The target was the hydrogenase maturation factor HypA from Bacillota.

Target sequence: MHEIGVVRQVLKTVENFAEENGLEKIDTIVLEIGDLSLVIPKYVEDIYNVIIKGTPFEFTKLKIEVVEGQGICRDCKRAFPIVKNEGYCPRCGKRNADVISGRDFLVKEVIVP

Starting antibody Fv (heavy chain H: and light chain L:, each numbered sequentially): VH: EVQLVQSGAEVKKPGESLKISCKGSGYSFTDYLIGWVRQMPGKGLEWMGIIDPSKSETRYSPSFQGQVTISADKSISTAYLQWSSLKASDTAMYYCARMRGSGMSFYLDIWGQGTMVTVSS VL: DIQMTQSPSTLSASVGDRVTITCRASQSDDDSGAWYQQRPGKAPKLLIYKTSNLESGVPSRFSGSGSGTEFTLTISSLQPDDFATYYCQHRGFFSPAITFGQGTKVEIK

All structures and binding changes described here were computational predictions, not experimental observations.

The first variant combined H:S105P in CDR-H3, L:D31E in CDR-L1 and L:A97D in CDR-L3. The original residues had no assignable contacts, because the starting antibody could not be placed reliably on HypA. The variant was predicted to bind worse. Its own placement was also uncertain, leaving no structural explanation, and the starting design remained the baseline.

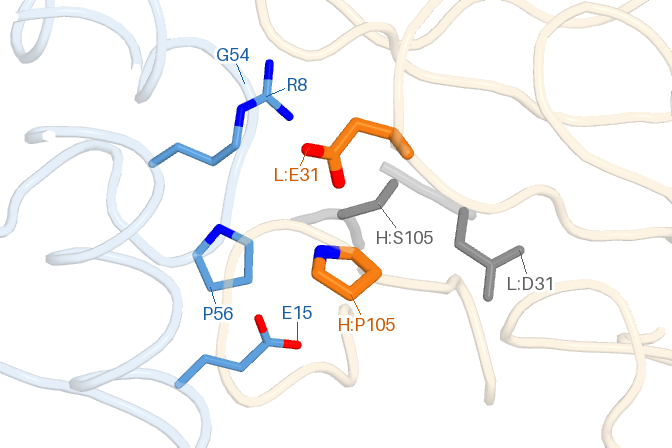
H:S105P and L:D31E with target Arg8, Glu15, Gly54 and Pro56; close-ups show old side chains in gray, new ones in orange and target residues in blue. Only one of the repeated predictions is pictured each time, with dashes for its possible hydrogen bonds; only those that persist from model to model count as bonds in the text.

H:M104Y and L:R91T changed the third CDR of each chain, again at residues with no known partners. This pair gave a poorer predicted binder and was dropped. It too lacked a dependable binding mode, so the loss could not be traced to either mutation.

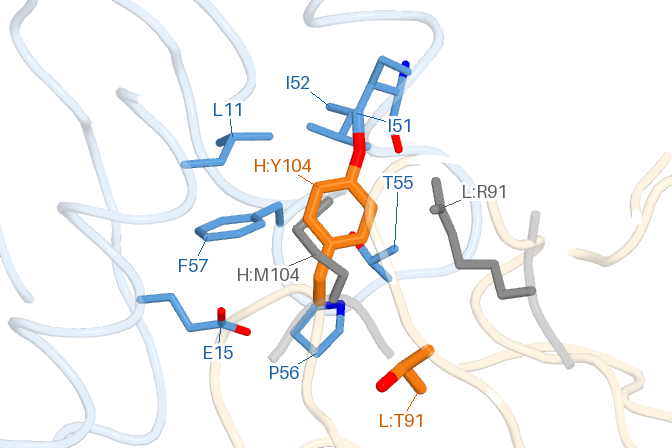
H:M104Y and L:R91T with target Leu11, Glu15, Ile51 and Phe57.

L:R91K, made alone, exchanged the same unplaced arginine for lysine. The variant was expected to be a much stronger binder and became the baseline. A defined complex emerged, with L:Lys91 hydrogen bonding to the backbone of target Lys53 and resting against target Gly54. Lysine kept the positive charge, and its compact tip probably fitted beside this loop better than arginine's broad guanidinium group.

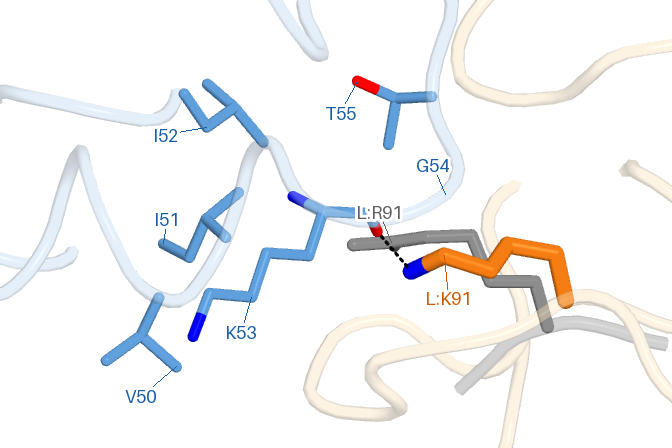
L:R91K with target residues Val50 through Thr55.

Next came H:D31N and L:P96M. In CDR-H1, H:Asp31 had only grazed target Glu24 and Lys25, while L:Pro96 in CDR-L3 had leaned on target Lys53. The variant was predicted to bind worse and was set aside. H:Asn31 gained a hydrogen bond to Glu24, but H:Tyr32 lost its packing there, and L:Met96 scarcely reached Lys53. The lost packing, or a looser loop without proline, may have outweighed the new bond.

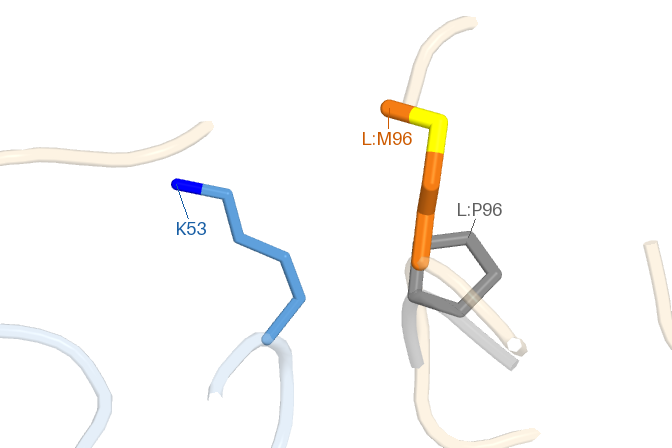
L:P96M beside target Lys53.

H:D52G and H:T58L in CDR-H2 were combined with L:P96Y. H:Asp52 had formed a salt bridge with target Lys25 and lain against Phe59, H:Thr58 had brushed Phe59, and L:Pro96 had met Lys53. The result was a far poorer predicted binder, and the baseline stood. No reliable complex remained. Removing the salt bridge was a plausible cause, though the other mutations could have contributed.

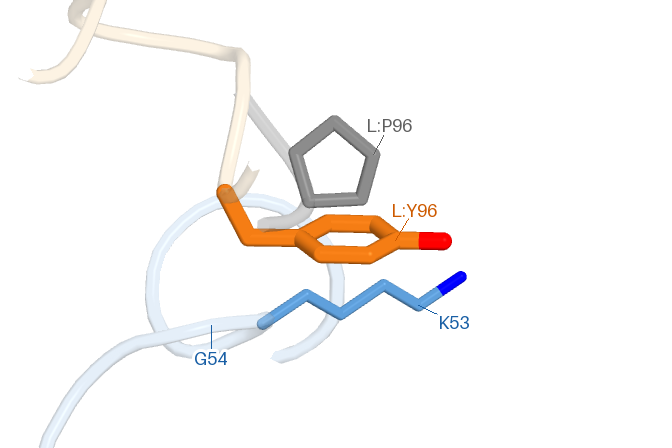
L:P96Y with target Lys53 and Gly54.

H:D31L and H:T58I put hydrophobic side chains at two peripheral positions, the first near target Glu24 and Lys25 and the second near Phe59. Predicted binding was essentially unchanged, and neither was kept. The new residues made the same glancing contacts, apparently burying too little surface to matter.

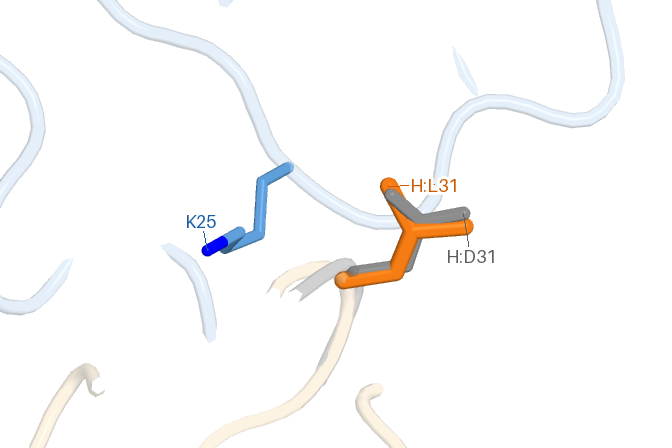
H:D31L near target Lys25.

H:G103S and H:S105T enlarged two small CDR-H3 residues. The glycine had lightly touched target Glu15, Pro56 and Phe57, and the serine Gly54 and Pro56. This variant was expected to be a weaker binder and was not retained. H:Ser103 settled against Leu11 and Phe57, while H:Thr105 only skimmed Pro56. H:Leu33 and H:Met99 gained packing on Pro56, as did H:Arg100 on Glu24, but H:Met104 lost Phe57 and L:Pro96 lost Lys53. The added bulk may have shifted the loop into a less favorable fit.

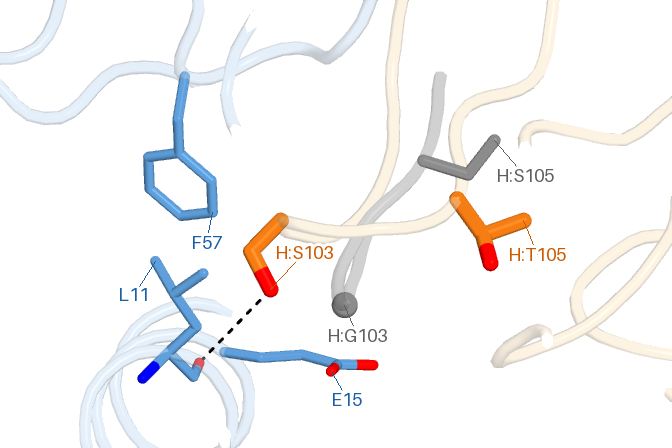
H:G103S and H:S105T with target Leu11, Glu15 and Phe57, the old binder overlaid on the new pose.

H:L33W replaced a CDR-H1 leucine that had rested on target Phe59, and H:M99K replaced a CDR-H3 methionine in slight contact with Glu24. Together they were predicted to bind far worse and were discarded. The antibody again had no trustworthy placement. Tryptophan may have been too large, or lysine may have put a charge in a sheltered spot, but the two effects could not be separated.

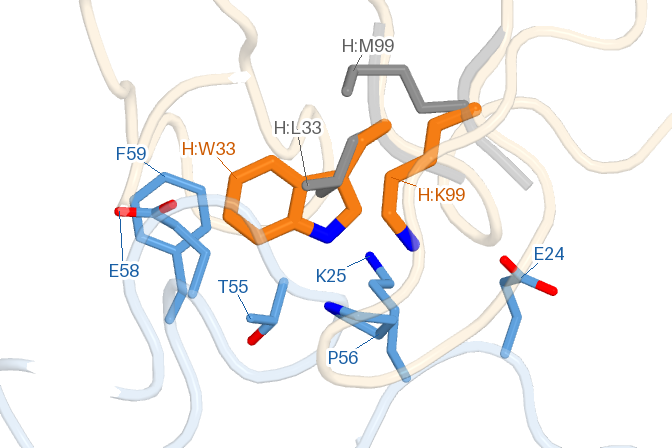
H:L33W and H:M99K overlaid on the earlier design's pose, with target Glu24, Lys25, Pro56 and Phe59.

H:L33F revisited the leucine next to target Phe59, alongside L:F93I, whose original CDR-L3 ring had contacted target Arg8 and Ile51. The variant was a better predicted binder, and both mutations entered the baseline. H:Phe33 reached Lys25 as well as Phe59. L:Ile93 kept Ile51 but gave up Arg8, and neighboring L:Phe94 picked up Val50. Nonpolar packing probably improved at one or both sites.

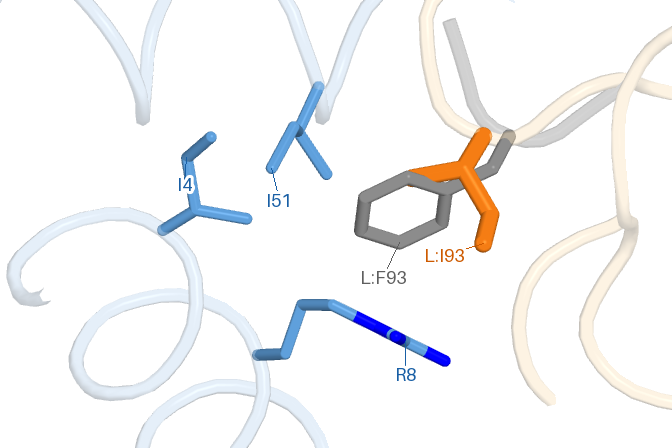
L:F93I with target Ile4, Arg8 and Ile51.

H:E57A and H:T58A trimmed CDR-H2 residues that had, respectively, lain against and grazed target Phe59. With them came H:G101R, at a CDR-H3 glycine that had hardly reached target Glu24 and Pro56. The combination was predicted to bind better and was carried forward. The alanines preserved the Phe59 contacts. H:Arg101 formed salt bridges with Glu15 and Glu19, hydrogen bonded to the Leu23 backbone, and packed against Glu24 and Pro56, while its own backbone bonded to Glu24.

Elsewhere, H:Met104 traded Thr55 for Glu15, H:Phe106 lost Gly54, and L:Pro96 lost Lys53. A long cation reaching the acidic face of a target helix was the likeliest source of the gain, although it was not tested alone.

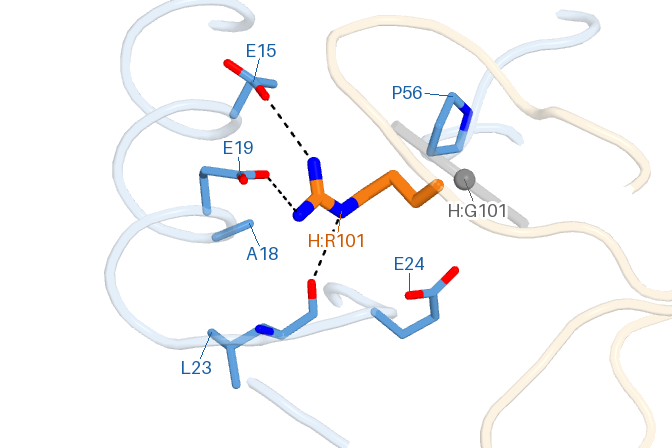
H:G101R with target Glu15, Ala18, Glu19, Leu23, Glu24 and Pro56.

H:F106L and H:Y107L replaced adjacent CDR-H3 aromatics. H:Phe106 had covered target Thr55 and Pro56, whereas H:Tyr107 had no persistent target partner. Expected to be a stronger binder, this variant became the baseline. H:Leu106 held the same contacts, and H:Leu107 still made no steady ones. H:Met104 returned from Glu15 to Thr55, and the H:Gly103 backbone lost a hydrogen bond to Glu15. These shifts did not clearly explain the gain.

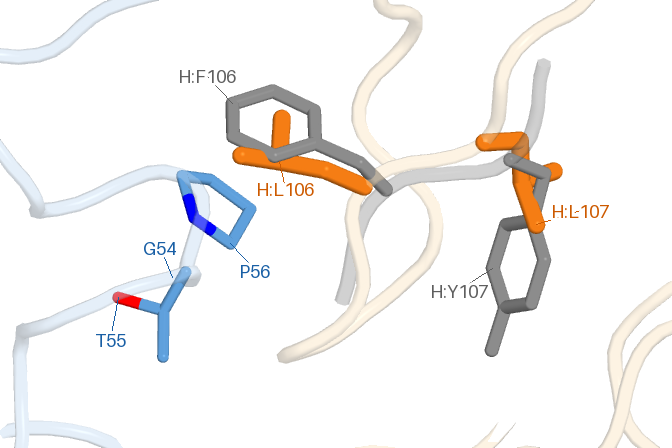
H:F106L and H:Y107L with target Gly54, Thr55 and Pro56.

H:R101H was paired with H:L106Y. In the baseline, the arginine had paired with target Glu19, bonded to Leu23 and Glu24, and lain across Ala18 and Pro56; the leucine had sat on Thr55 and Pro56. A much weaker binder was expected, and the pair was rejected. H:His101 kept its backbone bond to Glu24 and touched Pro56 and Phe57, but lost the salt bridge and the Leu23 bond. H:Tyr106 added hydrogen bonds to Glu58 and the Thr55 backbone.

L:Lys50 also gained a salt bridge with Glu19, and H:Gly103 rebonded to Glu15, while H:Lys55 lost its bond to the Phe59 backbone and L:Phe94 left Val50. The new polar contacts apparently could not make up for losing arginine's reach and charge, for fitting in a larger residue at H:106, or for both.

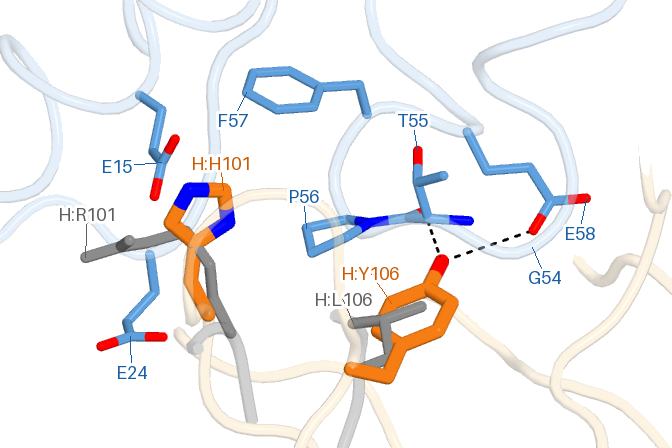
H:R101H and H:L106Y with target Glu15, Glu24 and Gly54 through Glu58.

H:I50P altered a CDR-H2 residue that had rested against target Glu58 and Phe59. The variant was predicted to bind about equally well and was not adopted. Proline preserved both contacts, suggesting that either nonpolar side chain could serve. A new hydrogen bond from H:Ser54 to Lys25 and packing of H:Met104 on Glu15 brought no net benefit.

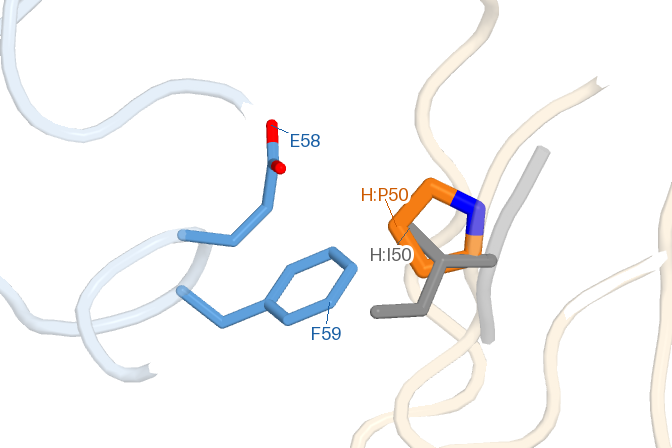
H:I50P with target Glu58 and Phe59.

H:S105M lengthened a CDR-H3 residue that had just brushed target Pro56. It gave a comparable predicted binder, so the baseline stayed. Methionine made the same marginal contact, probably because the position offered little target surface to cover.

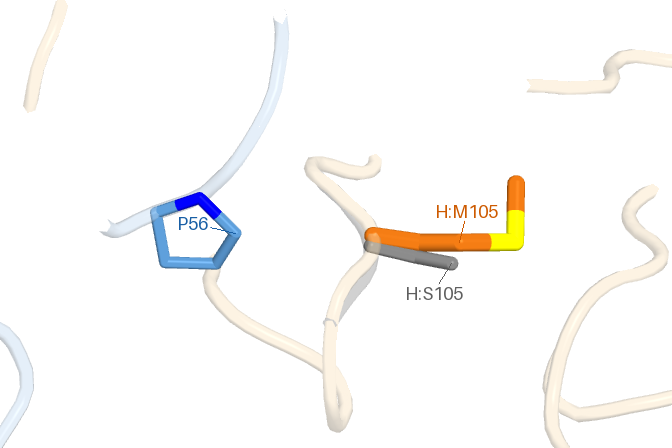
H:S105M near target Pro56.

H:D31S was then combined with H:S105M. The aspartate had been at the fringe of target Glu24 and Lys25, and the serine at the fringe of Pro56. Predicted binding again held steady, and the baseline was unchanged. Both replacements remained peripheral, and new packing of L:Ile93 against Arg8 made no evident difference.

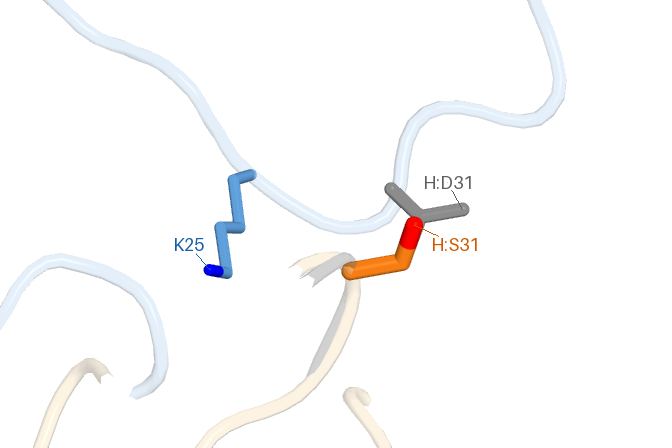
H:D31S near target Lys25.

The best design overall carried H:L33F, H:E57A, H:T58A, H:G101R, H:F106L, H:Y107L, L:R91K and L:F93I. It was predicted to bind far better than the starting antibody, with a confidently modelled interface.

Final sequence: VH: EVQLVQSGAEVKKPGESLKISCKGSGYSFTDYFIGWVRQMPGKGLEWMGIIDPSKSAARYSPSFQGQVTISADKSISTAYLQWSSLKASDTAMYYCARMRRSGMSLLLDIWGQGTMVTVSS VL: DIQMTQSPSTLSASVGDRVTITCRASQSDDDSGAWYQQRPGKAPKLLIYKTSNLESGVPSRFSGSGSGTEFTLTISSLQPDDFATYYCQHKGIFSPAITFGQGTKVEIK

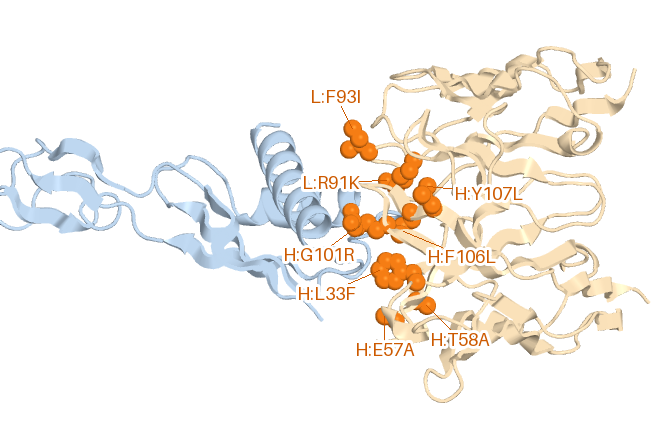
The final complex, with the target in pale blue, the binder in pale orange and side chains that differ from the start as orange spheres.

The predictions favored a binder that wrapped the target's Lys53 to Phe59 loop. Lysine at L:91, bonded to the loop's backbone, was the one gain tied to a single mutation. Nonpolar side chains covered much of the rest: H:Phe33, H:Ile50 and H:Ala57 around Phe59, H:Leu106 on Thr55 and Pro56, and H:Met104 between Leu11, Thr55 and Phe57. L:Ile93 and L:Phe94 together covered the helical patch of Ile4, Val50 and Ile51.

Around this core, the favored design matched the target's charges, with H:Arg101 at Glu19, H:Asp52 at Lys25, H:Lys55 at Asp27 and L:Asp30 at Arg8. H:31 and H:58 accepted several side chains and H:105 tolerated methionine, none with a clear gain. The predictions argued against removing H:Asp52 or H:Arg101, replacing L:Pro96, enlarging H:Gly103, or introducing tryptophan at H:33, lysine at H:99 or tyrosine at H:106, although each was tested only alongside other mutations. Extra hydrogen bonds did not rescue predicted binding when established packing or salt bridges were lost.